Mutations in the CDR3 loop of a nanobody modelled against hydrogenase maturation factor HypA

At the centre of this site is a glutamate on a helix of the target, its negative charge held beside the edge of a β-strand that is otherwise largely greasy. A binder here has to line up with the strand and also settle next to that charge. The target is HypA from Planctomycetia, a member of a protein family that helps deliver nickel to hydrogenase enzymes. The binder is a nanobody of 126 residues. Both the complexes and the binding outcomes described below are computed from models, not measured.

Target sequence: MHELSIALAILDAASEEAARLDGARVLAIHLRFGPLSGVVEEALRSAFELAREGTPFGETSLVFEAVPLVAFCPSCDAERPVASIRHLRCAECGGPASHVVRGRELEVVALEVEP
Starting nanobody sequence: QVQLVESGGGLVQAGGSLRLSCAASGNLSGVLSMGWYRQTPGSQRELVATIDIEPFGGAGNTNYVDSVKGRFTISGDNAKNTVYLQMSSLKPEDTAVYYCNLEQRNLRTGIRISYWGQGTQVTVSS

Computed backbone of the complex, before any changes:
């Protein structure tokens, strides 16, 4: 289900945007992703390279923009960085976080084009 | 869609000057900034200078790589949708292909589109 399906979805999103750019060559796709997106960066990069073959994106680079893992810490009553993705603990106080605020992102956020 | 037309490159002796121009046309809604980058063979494209377009009418902030501060000046002519890079006191190290860049947010999708020109060669002889 994983990285190849995600790579195809990335290409679909990029294709929809590129359709508005009439004849522009897409040099790079920028993907925002977080540690809880369910994606391993190297696996997604490999899947993307496979998925782009034979498409207009055959030479297109995938550029990753990392999103930090942030969760709500009830002890601090604040949004805090998390020390470990495995056990979601506040990096400030070490207490358990109640819910993830940021870190699940997986989305196309930019294209680099040559008109 | 946006088009960029670059001009002004060429061969110049060290200590000389050049002025690069980049005229933008097409749908310019949502433009965030314009600027210049440069690249030598085997290296990544390096920022040279940018000028921001502020949504509330402020004159755009400029940013320069350290190696060109005091020698290069970026400026804009809003009436012509054109940015300029005035390059003075040129050094052989400034030899590169110079690319115009335009950053635009697609107001319908929120996706940022980064446009790159074709590049213009600047060669500084010693």
């Amino acid at each position: 289900m994983h990285e190849l399906s995600i790579a195809l979805a990335i290409l679909d999103a990029a294709s929809e945007e590129a359709a508005r750019l009439d004849g522009a060559r897409v040099l790079a796709i920028h993907l925002r992703f977080g540690p809880l997106s369910g994606v391993v960066e190297e696996a997604l990069r490999s899947a993307f390279e496979l998925a782009r073959e034979g498409t207009p994106f055959g030479e297109t680079s995938l550029v990753f923009e990392a999103v930090p893992l942030v969760a709500f810490c009830p002890s601090c009553d604040a949004e805090r960085p998390v020390a470990s993705i495995r056990h979601l603990r506040c990096a400030e106080c070490g207490g358990p976080a109640s819910h993830v605020v940021r870190g699940r992102e997986l989305e196309v956020v930019a294209l680099e084009v040559e008109p | 869609q946006v088009q960029l037309v670059e001009s002004g490159g060429g061969l110049v002796q060290a200590g000389g000057s050049l002025r690069l121009s980049c005229a933008a046309s097409g749908n310019l809604s949502g433009v965030l900034s314009m600027g210049w980058y440069r690249q030598t063979p085997g290296s990544q494209r390096e920022l040279v200078a940018t000028i921001d377009i502020e949504p509330f009418g402020g004159a755009g902030n400029t940013n320069y790589v350290d190696s060109v501060k005091g020698r290069f000046t970026i400026s804009g002519d809003n009436a012509k949708n054109t940015v300029y890079l005035q390059m003075s006191s040129l050094k052989p190290e400034d030899t590169a292909v110079y690319y115009c860049n335009l950053e635009q947010r697609n107001l319908r999708t929120g996706i940022r589109i980064s446009y790159w020109g074709q590049g213009t060669q600047v060669t500084v002889s010693s």

Residues are numbered sequentially along each chain as shown, not by an antibody scheme. The glutamate is the target's E17, with L21 on the same helix, and the strand runs through the target's V109, A110, L111, E112 and V113. In the starting model the nanobody meets it mainly with CDR3. Binder residues R112 and S114 and the framework residue W116 form backbone hydrogen bonds with the strand. Binder I113 sits among the target's E17, L21, L111 and V113, while binder I111 rests against E17 and A110. Binder N106 and T109 hydrogen-bond to E17, binder R112 forms a salt bridge with the target's E65, and binder Y115 touches the target's V113 and P115. This design is the first parent.

Mutant 1. I111K replaces a greasy CDR3 side chain with a long, positively charged one, and is predicted to be deleterious. In the parent, I111 lies against the target's E17 and A110. The mutant yields no reliable model, so its new contacts cannot be read. Lysine could in principle attract E17, but it also puts a charge where a nonpolar side chain met A110, which may be the cost. The parent is unchanged.

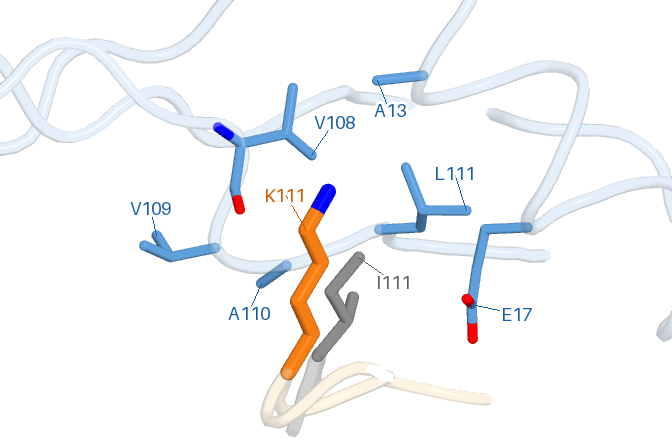
Close-up of I111K laid onto the parent's pose, with the old side chain in gray, the new one in orange and target residues, including E17, A110 and L111, in blue. Throughout, dashed lines are the polar contacts of just the one model drawn; only those that persist from model to model count as bonds in the text.

Mutant 2. I113Y puts a bulky aromatic ring at the binder position that touches the target's E17, L21, L111 and V113. The model predicts it to be strongly deleterious. No trustworthy pose emerges, so the evidence lies in what the parent had: a compact nonpolar side chain in contact with four target residues. Tyrosine is larger and carries a polar hydroxyl, and probably does not fit the same space. The starting design remains the parent.

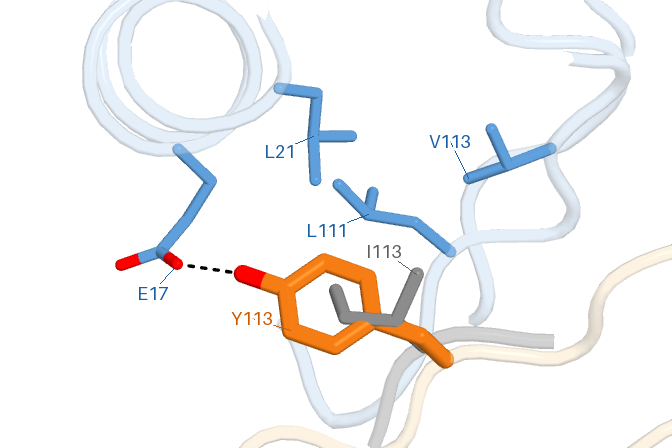
Close-up of I113Y with the target's E17, L21, L111 and V113.

Mutant 3. I113T tests the same position with a smaller, more polar side chain, and it too is predicted to be strongly deleterious. Again the model is too uncertain to show replacement contacts. Threonine offers less nonpolar surface to the target's L21, L111 and V113, a likely reason for the loss. The parent stays as it is.

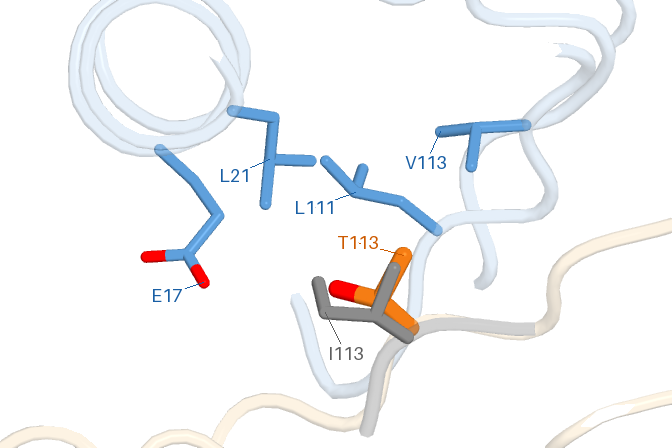
Close-up of I113T with the target's E17, L21, L111 and V113.

Mutant 4. S114V exchanges a small polar side chain for a nonpolar one beside the target's E112, and is predicted to be beneficial. The backbone hydrogen bonds from position 114 to the target's L111 and V113 persist, as does the contact with E112, while binder Y115 loses its touch on the target's P115. The listed contacts therefore do not account for the gain; valine's greasier character may suit this strand-facing position better. S114V is carried forward in the new parent.

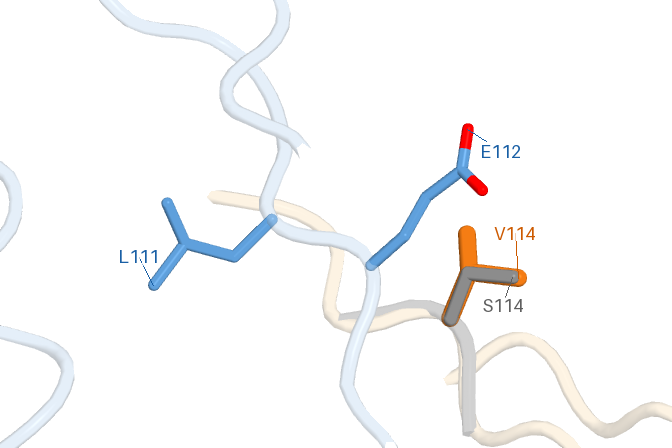
Close-up of S114V with the target's L111 and E112.

Mutant 5. N106D/V114I changes two CDR3 positions at once, and the pair is predicted to be beneficial. At 106, the parent's asparagine hydrogen-bonds to the target's E17; the aspartate still touches E17, now as a like charge, but forms a salt bridge with the target's R20. At 114, isoleucine keeps valine's backbone hydrogen bonds and its contact with E112, and binder Y115 regains the target's P115. The new salt bridge may help, but the two mutations are not separated, so neither can be credited alone. Both enter the parent.

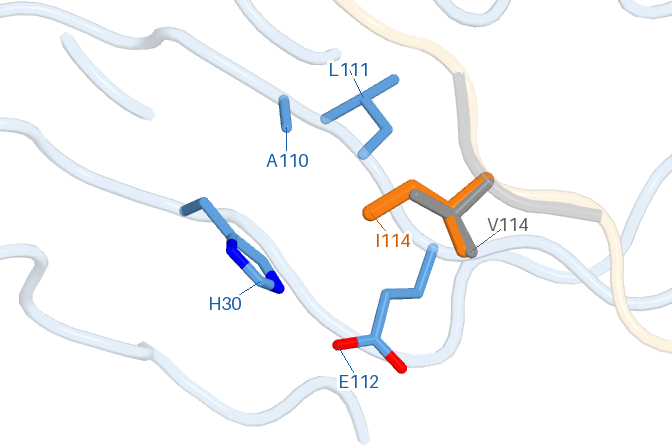
Close-up of V114I with the target's H30, A110, L111 and E112.

Mutant 6. I111L keeps position 111 nonpolar and changes only the shape of the side chain. It is predicted to be deleterious, even though leucine touches more of the target: E17, V108, V109, A110 and L111, where isoleucine meets only E17 and A110. Elsewhere, binder D106 loses its contact with E17 and binder T109 its hydrogen bond to E17. Those losses near the helix plausibly outweigh the added contacts. The parent keeps I111.

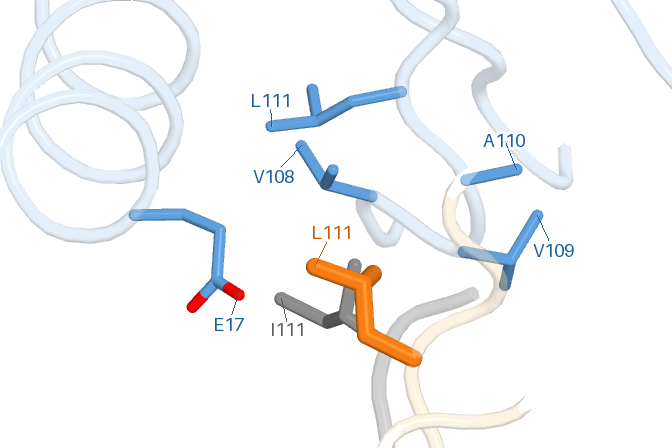
Close-up of I111L with the target's E17, V108, V109, A110 and L111.

Mutant 7. I111V trims the same side chain slightly, and the predicted effect is neutral. Valine retains both of isoleucine's contacts, with the target's E17 and A110, and binder T109 gains a contact with E17. Since valine is nearly as greasy as isoleucine and has a similar shape, the small reduction in size appears to cost little. The mutation is not carried forward.

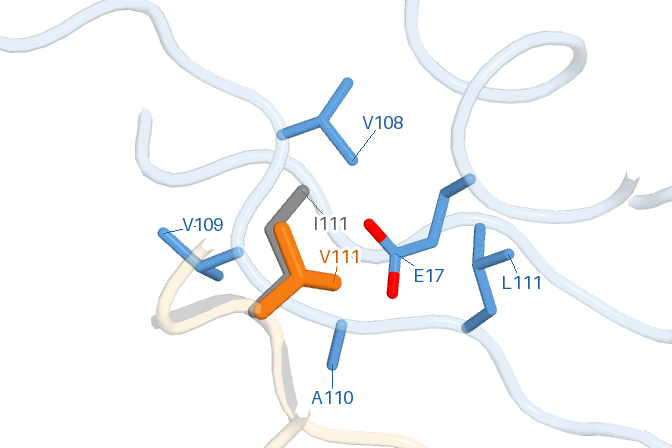
Close-up of I111V with the target's E17, V108, V109, A110 and L111.

Mutant 8. I111R/I114N places a charged residue and a polar one at two positions that are nonpolar in the parent. Together they are predicted to be strongly deleterious. The nanobody settles in a different pose, in which neither R111 nor N114 keeps a steady contact with the target; the backbone hydrogen bonds of position 114 to the target's L111 and V113 are gone. Losing two nonpolar side chains may undermine the original pose, but the pair does not show which mutation matters more. The parent is retained.

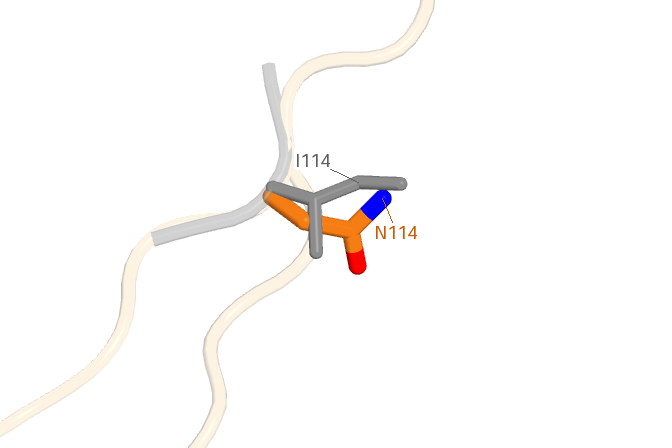
Close-up of I114N, with the old binder laid onto the new pose and no target residue close enough to be drawn.

Mutant 9. Y115W swaps one aromatic residue for a larger one at the end of CDR3, and is predicted to be beneficial. Tyrosine contacts the target's V113 and P115. Tryptophan holds both and also reaches L21 and A24. The broader nonpolar surface is a reasonable explanation, since all four of these target residues are themselves nonpolar. W115 joins D106 and I114 in the new parent.

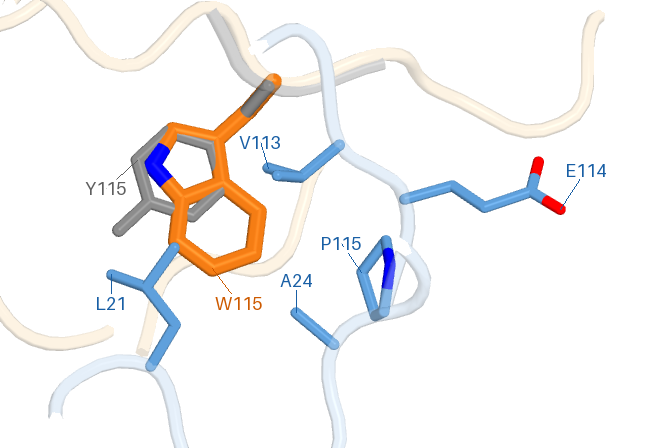
Close-up of Y115W with the target's L21, A24, V113, E114 and P115.

Mutant 10. R108A removes a positive charge that sits near the target's R20, and comes out as predicted neutral. Alanine makes only marginal contact with R20. Around it, binder D106 forms the salt bridge with R20 that is missing from the current parent's model, and binder T109 touches R20 as well. Relief of the like-charge proximity might have been expected to help, but no net gain is predicted. R108 stays in the parent.

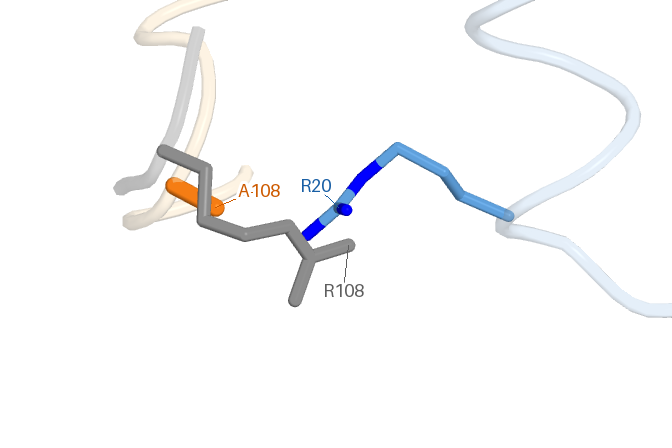
Close-up of R108A with the target's R20.

Mutant 11. R108P also removes the charge, this time with a rigid residue, and the prediction is once more neutral. Proline rests against the target's R20, and the salt bridge between binder D106 and R20 appears again. As with alanine, these local changes do not add up to a predicted improvement, which suggests that this position has little influence. The parent does not change.

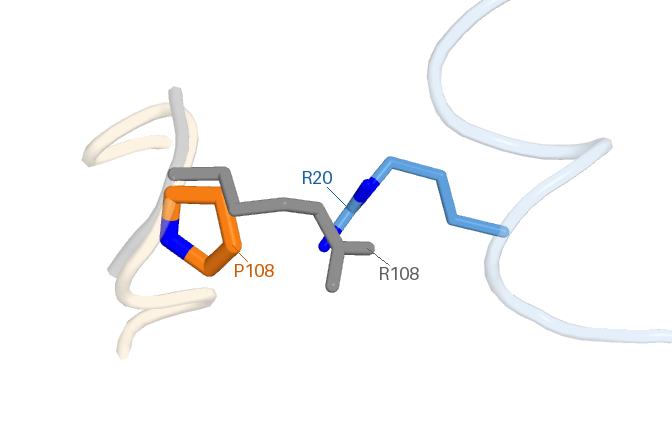
Close-up of R108P with the target's R20.

Mutant 12. R112K preserves the positive charge but changes the group that carries it. The effect is predicted to be neutral. The parent's arginine forms a salt bridge with the target's E65, which the lysine model lacks. The backbone hydrogen bonds to the target's V109 and L111 remain, as does the contact with A110, and binder D106 gains a salt bridge with R20. These retained and gained contacts may offset the loss. The parent keeps R112.

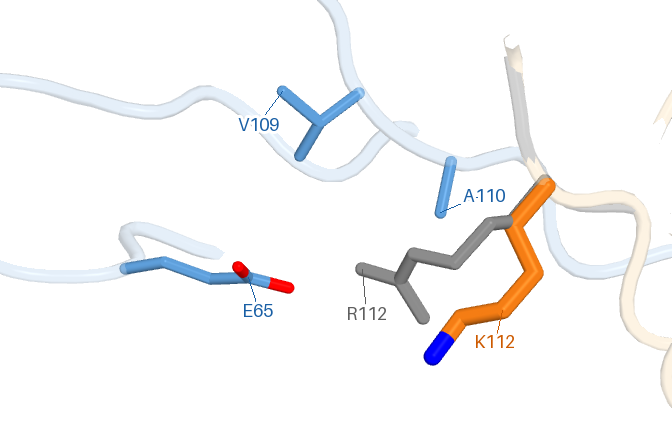
Close-up of R112K with the target's E65, V109 and A110.

Mutant 13. I114D introduces a negative charge next to the target's E112, and is predicted to be strongly deleterious. The backbone hydrogen bonds to the target's L111 and V113 survive, and so does the contact with E112. Binder D106 gains a salt bridge with R20 but loses its contact with E17. With the backbone pairing intact, the likeliest problem is the side chain itself, which sets like charge against E112 and gives up nonpolar surface. I114 remains in the parent.

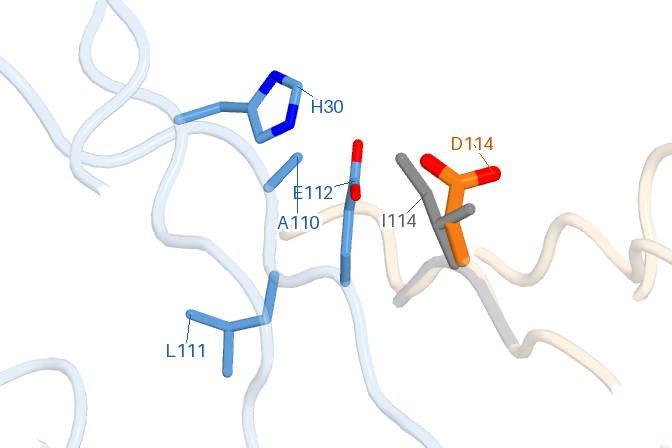
Close-up of I114D with the target's H30, A110, L111 and E112.

Mutant 14. I113L is a conservative change, one nonpolar side chain for another of equal size but different branching. Even so, it is predicted to be deleterious. Leucine keeps the target's E17, L21 and L111 but no longer touches V113, and binder W115 loses its contact with L21. The difference in shape probably explains the poorer fit. The parent holds on to I113.

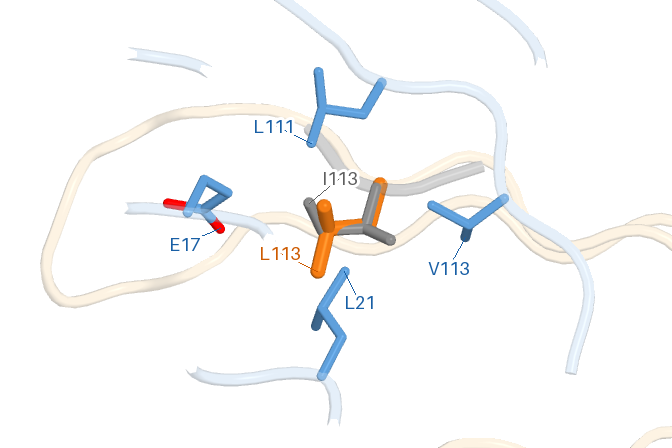
Close-up of I113L with the target's E17, L21, L111 and V113.

Mutant 15. G110D adds a charged side chain where the parent's glycine has no steady contact with the target. The predicted outcome is neutral. Aspartate makes no more than a marginal approach to the target's V109, so the new charge probably has little to act on. The parent is kept.

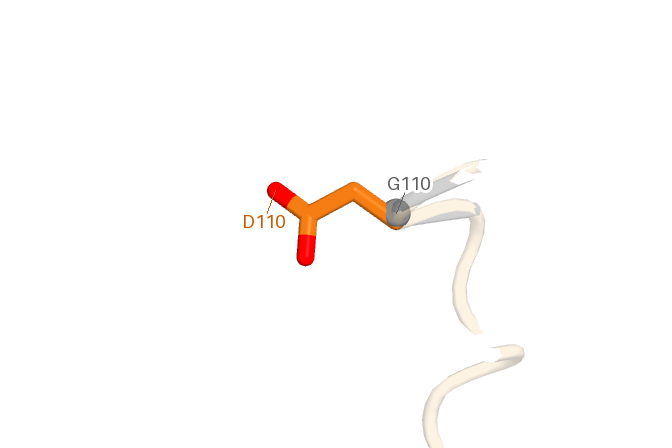
Close-up of G110D, with no target residue close enough to be drawn.

Mutant 16. I111K returns to a mutation already seen, now in a parent that carries D106, I114 and W115. Here it is predicted to be strongly deleterious. The nanobody shifts to a different pose, in which K111 forms a salt bridge with the target's E112 and touches L27, instead of meeting E17 and A110. One new charge pair evidently does not make up for the original arrangement in the prediction. The parent stands.

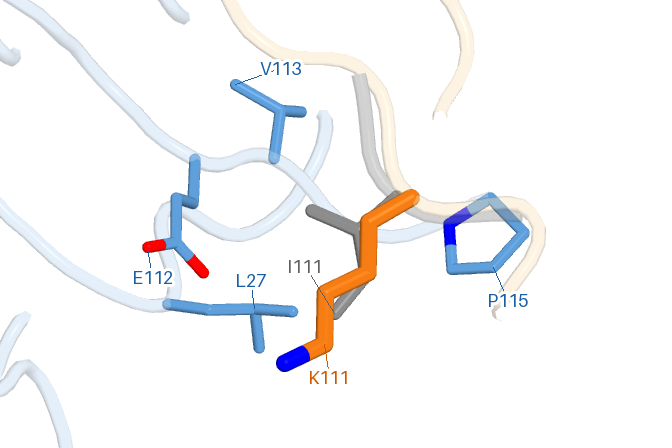
Close-up of I111K, with the old binder laid onto the new pose and the target's L27, E112, V113 and P115 drawn.

The best design overall is therefore mutant 9, which differs from the starting nanobody by N106D, S114I and Y115W, and is predicted to be far better than it.

Final nanobody sequence: QVQLVESGGGLVQAGGSLRLSCAASGNLSGVLSMGWYRQTPGSQRELVATIDIEPFGGAGNTNYVDSVKGRFTISGDNAKNTVYLQMSSLKPEDTAVYYCNLEQRDLRTGIRIIWWGQGTQVTVSS

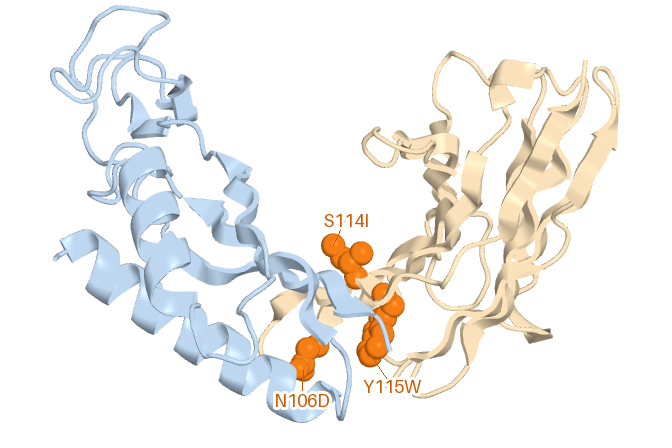
The whole final complex, with the target in pale blue, the binder in pale orange and the side chains that differ from the start as orange spheres.

What this target wants, as far as the predictions go, is a CDR3 that pairs with its exposed strand through the backbone and presents nonpolar side chains along it. Binder position 113 is the most demanding: isoleucine is favored over leucine, and far more over tyrosine or threonine. Position 111 favors isoleucine or valine, while leucine and lysine are disfavored; arginine was tried only alongside I114N. Position 114 favors a nonpolar residue, with valine better than serine and aspartate strongly disfavored beside the target's E112. Whether isoleucine improves on valine there is unresolved, because it arrived together with N106D, and the value of D106 is uncertain for the same reason. Position 115 favors a large aromatic side chain, tryptophan over tyrosine, to cover the target's L21, A24, V113 and P115. Position 112 accepts either arginine or lysine, so the salt bridge to the target's E65 does not look essential. Positions 108 and 110 tolerate the changes tried. The main things to avoid are charge at 111, negative charge at 114 and any loss of fit at 113. Backbone hydrogen bonds alone are not enough, since the aspartate at 114 keeps them and is still predicted to fail.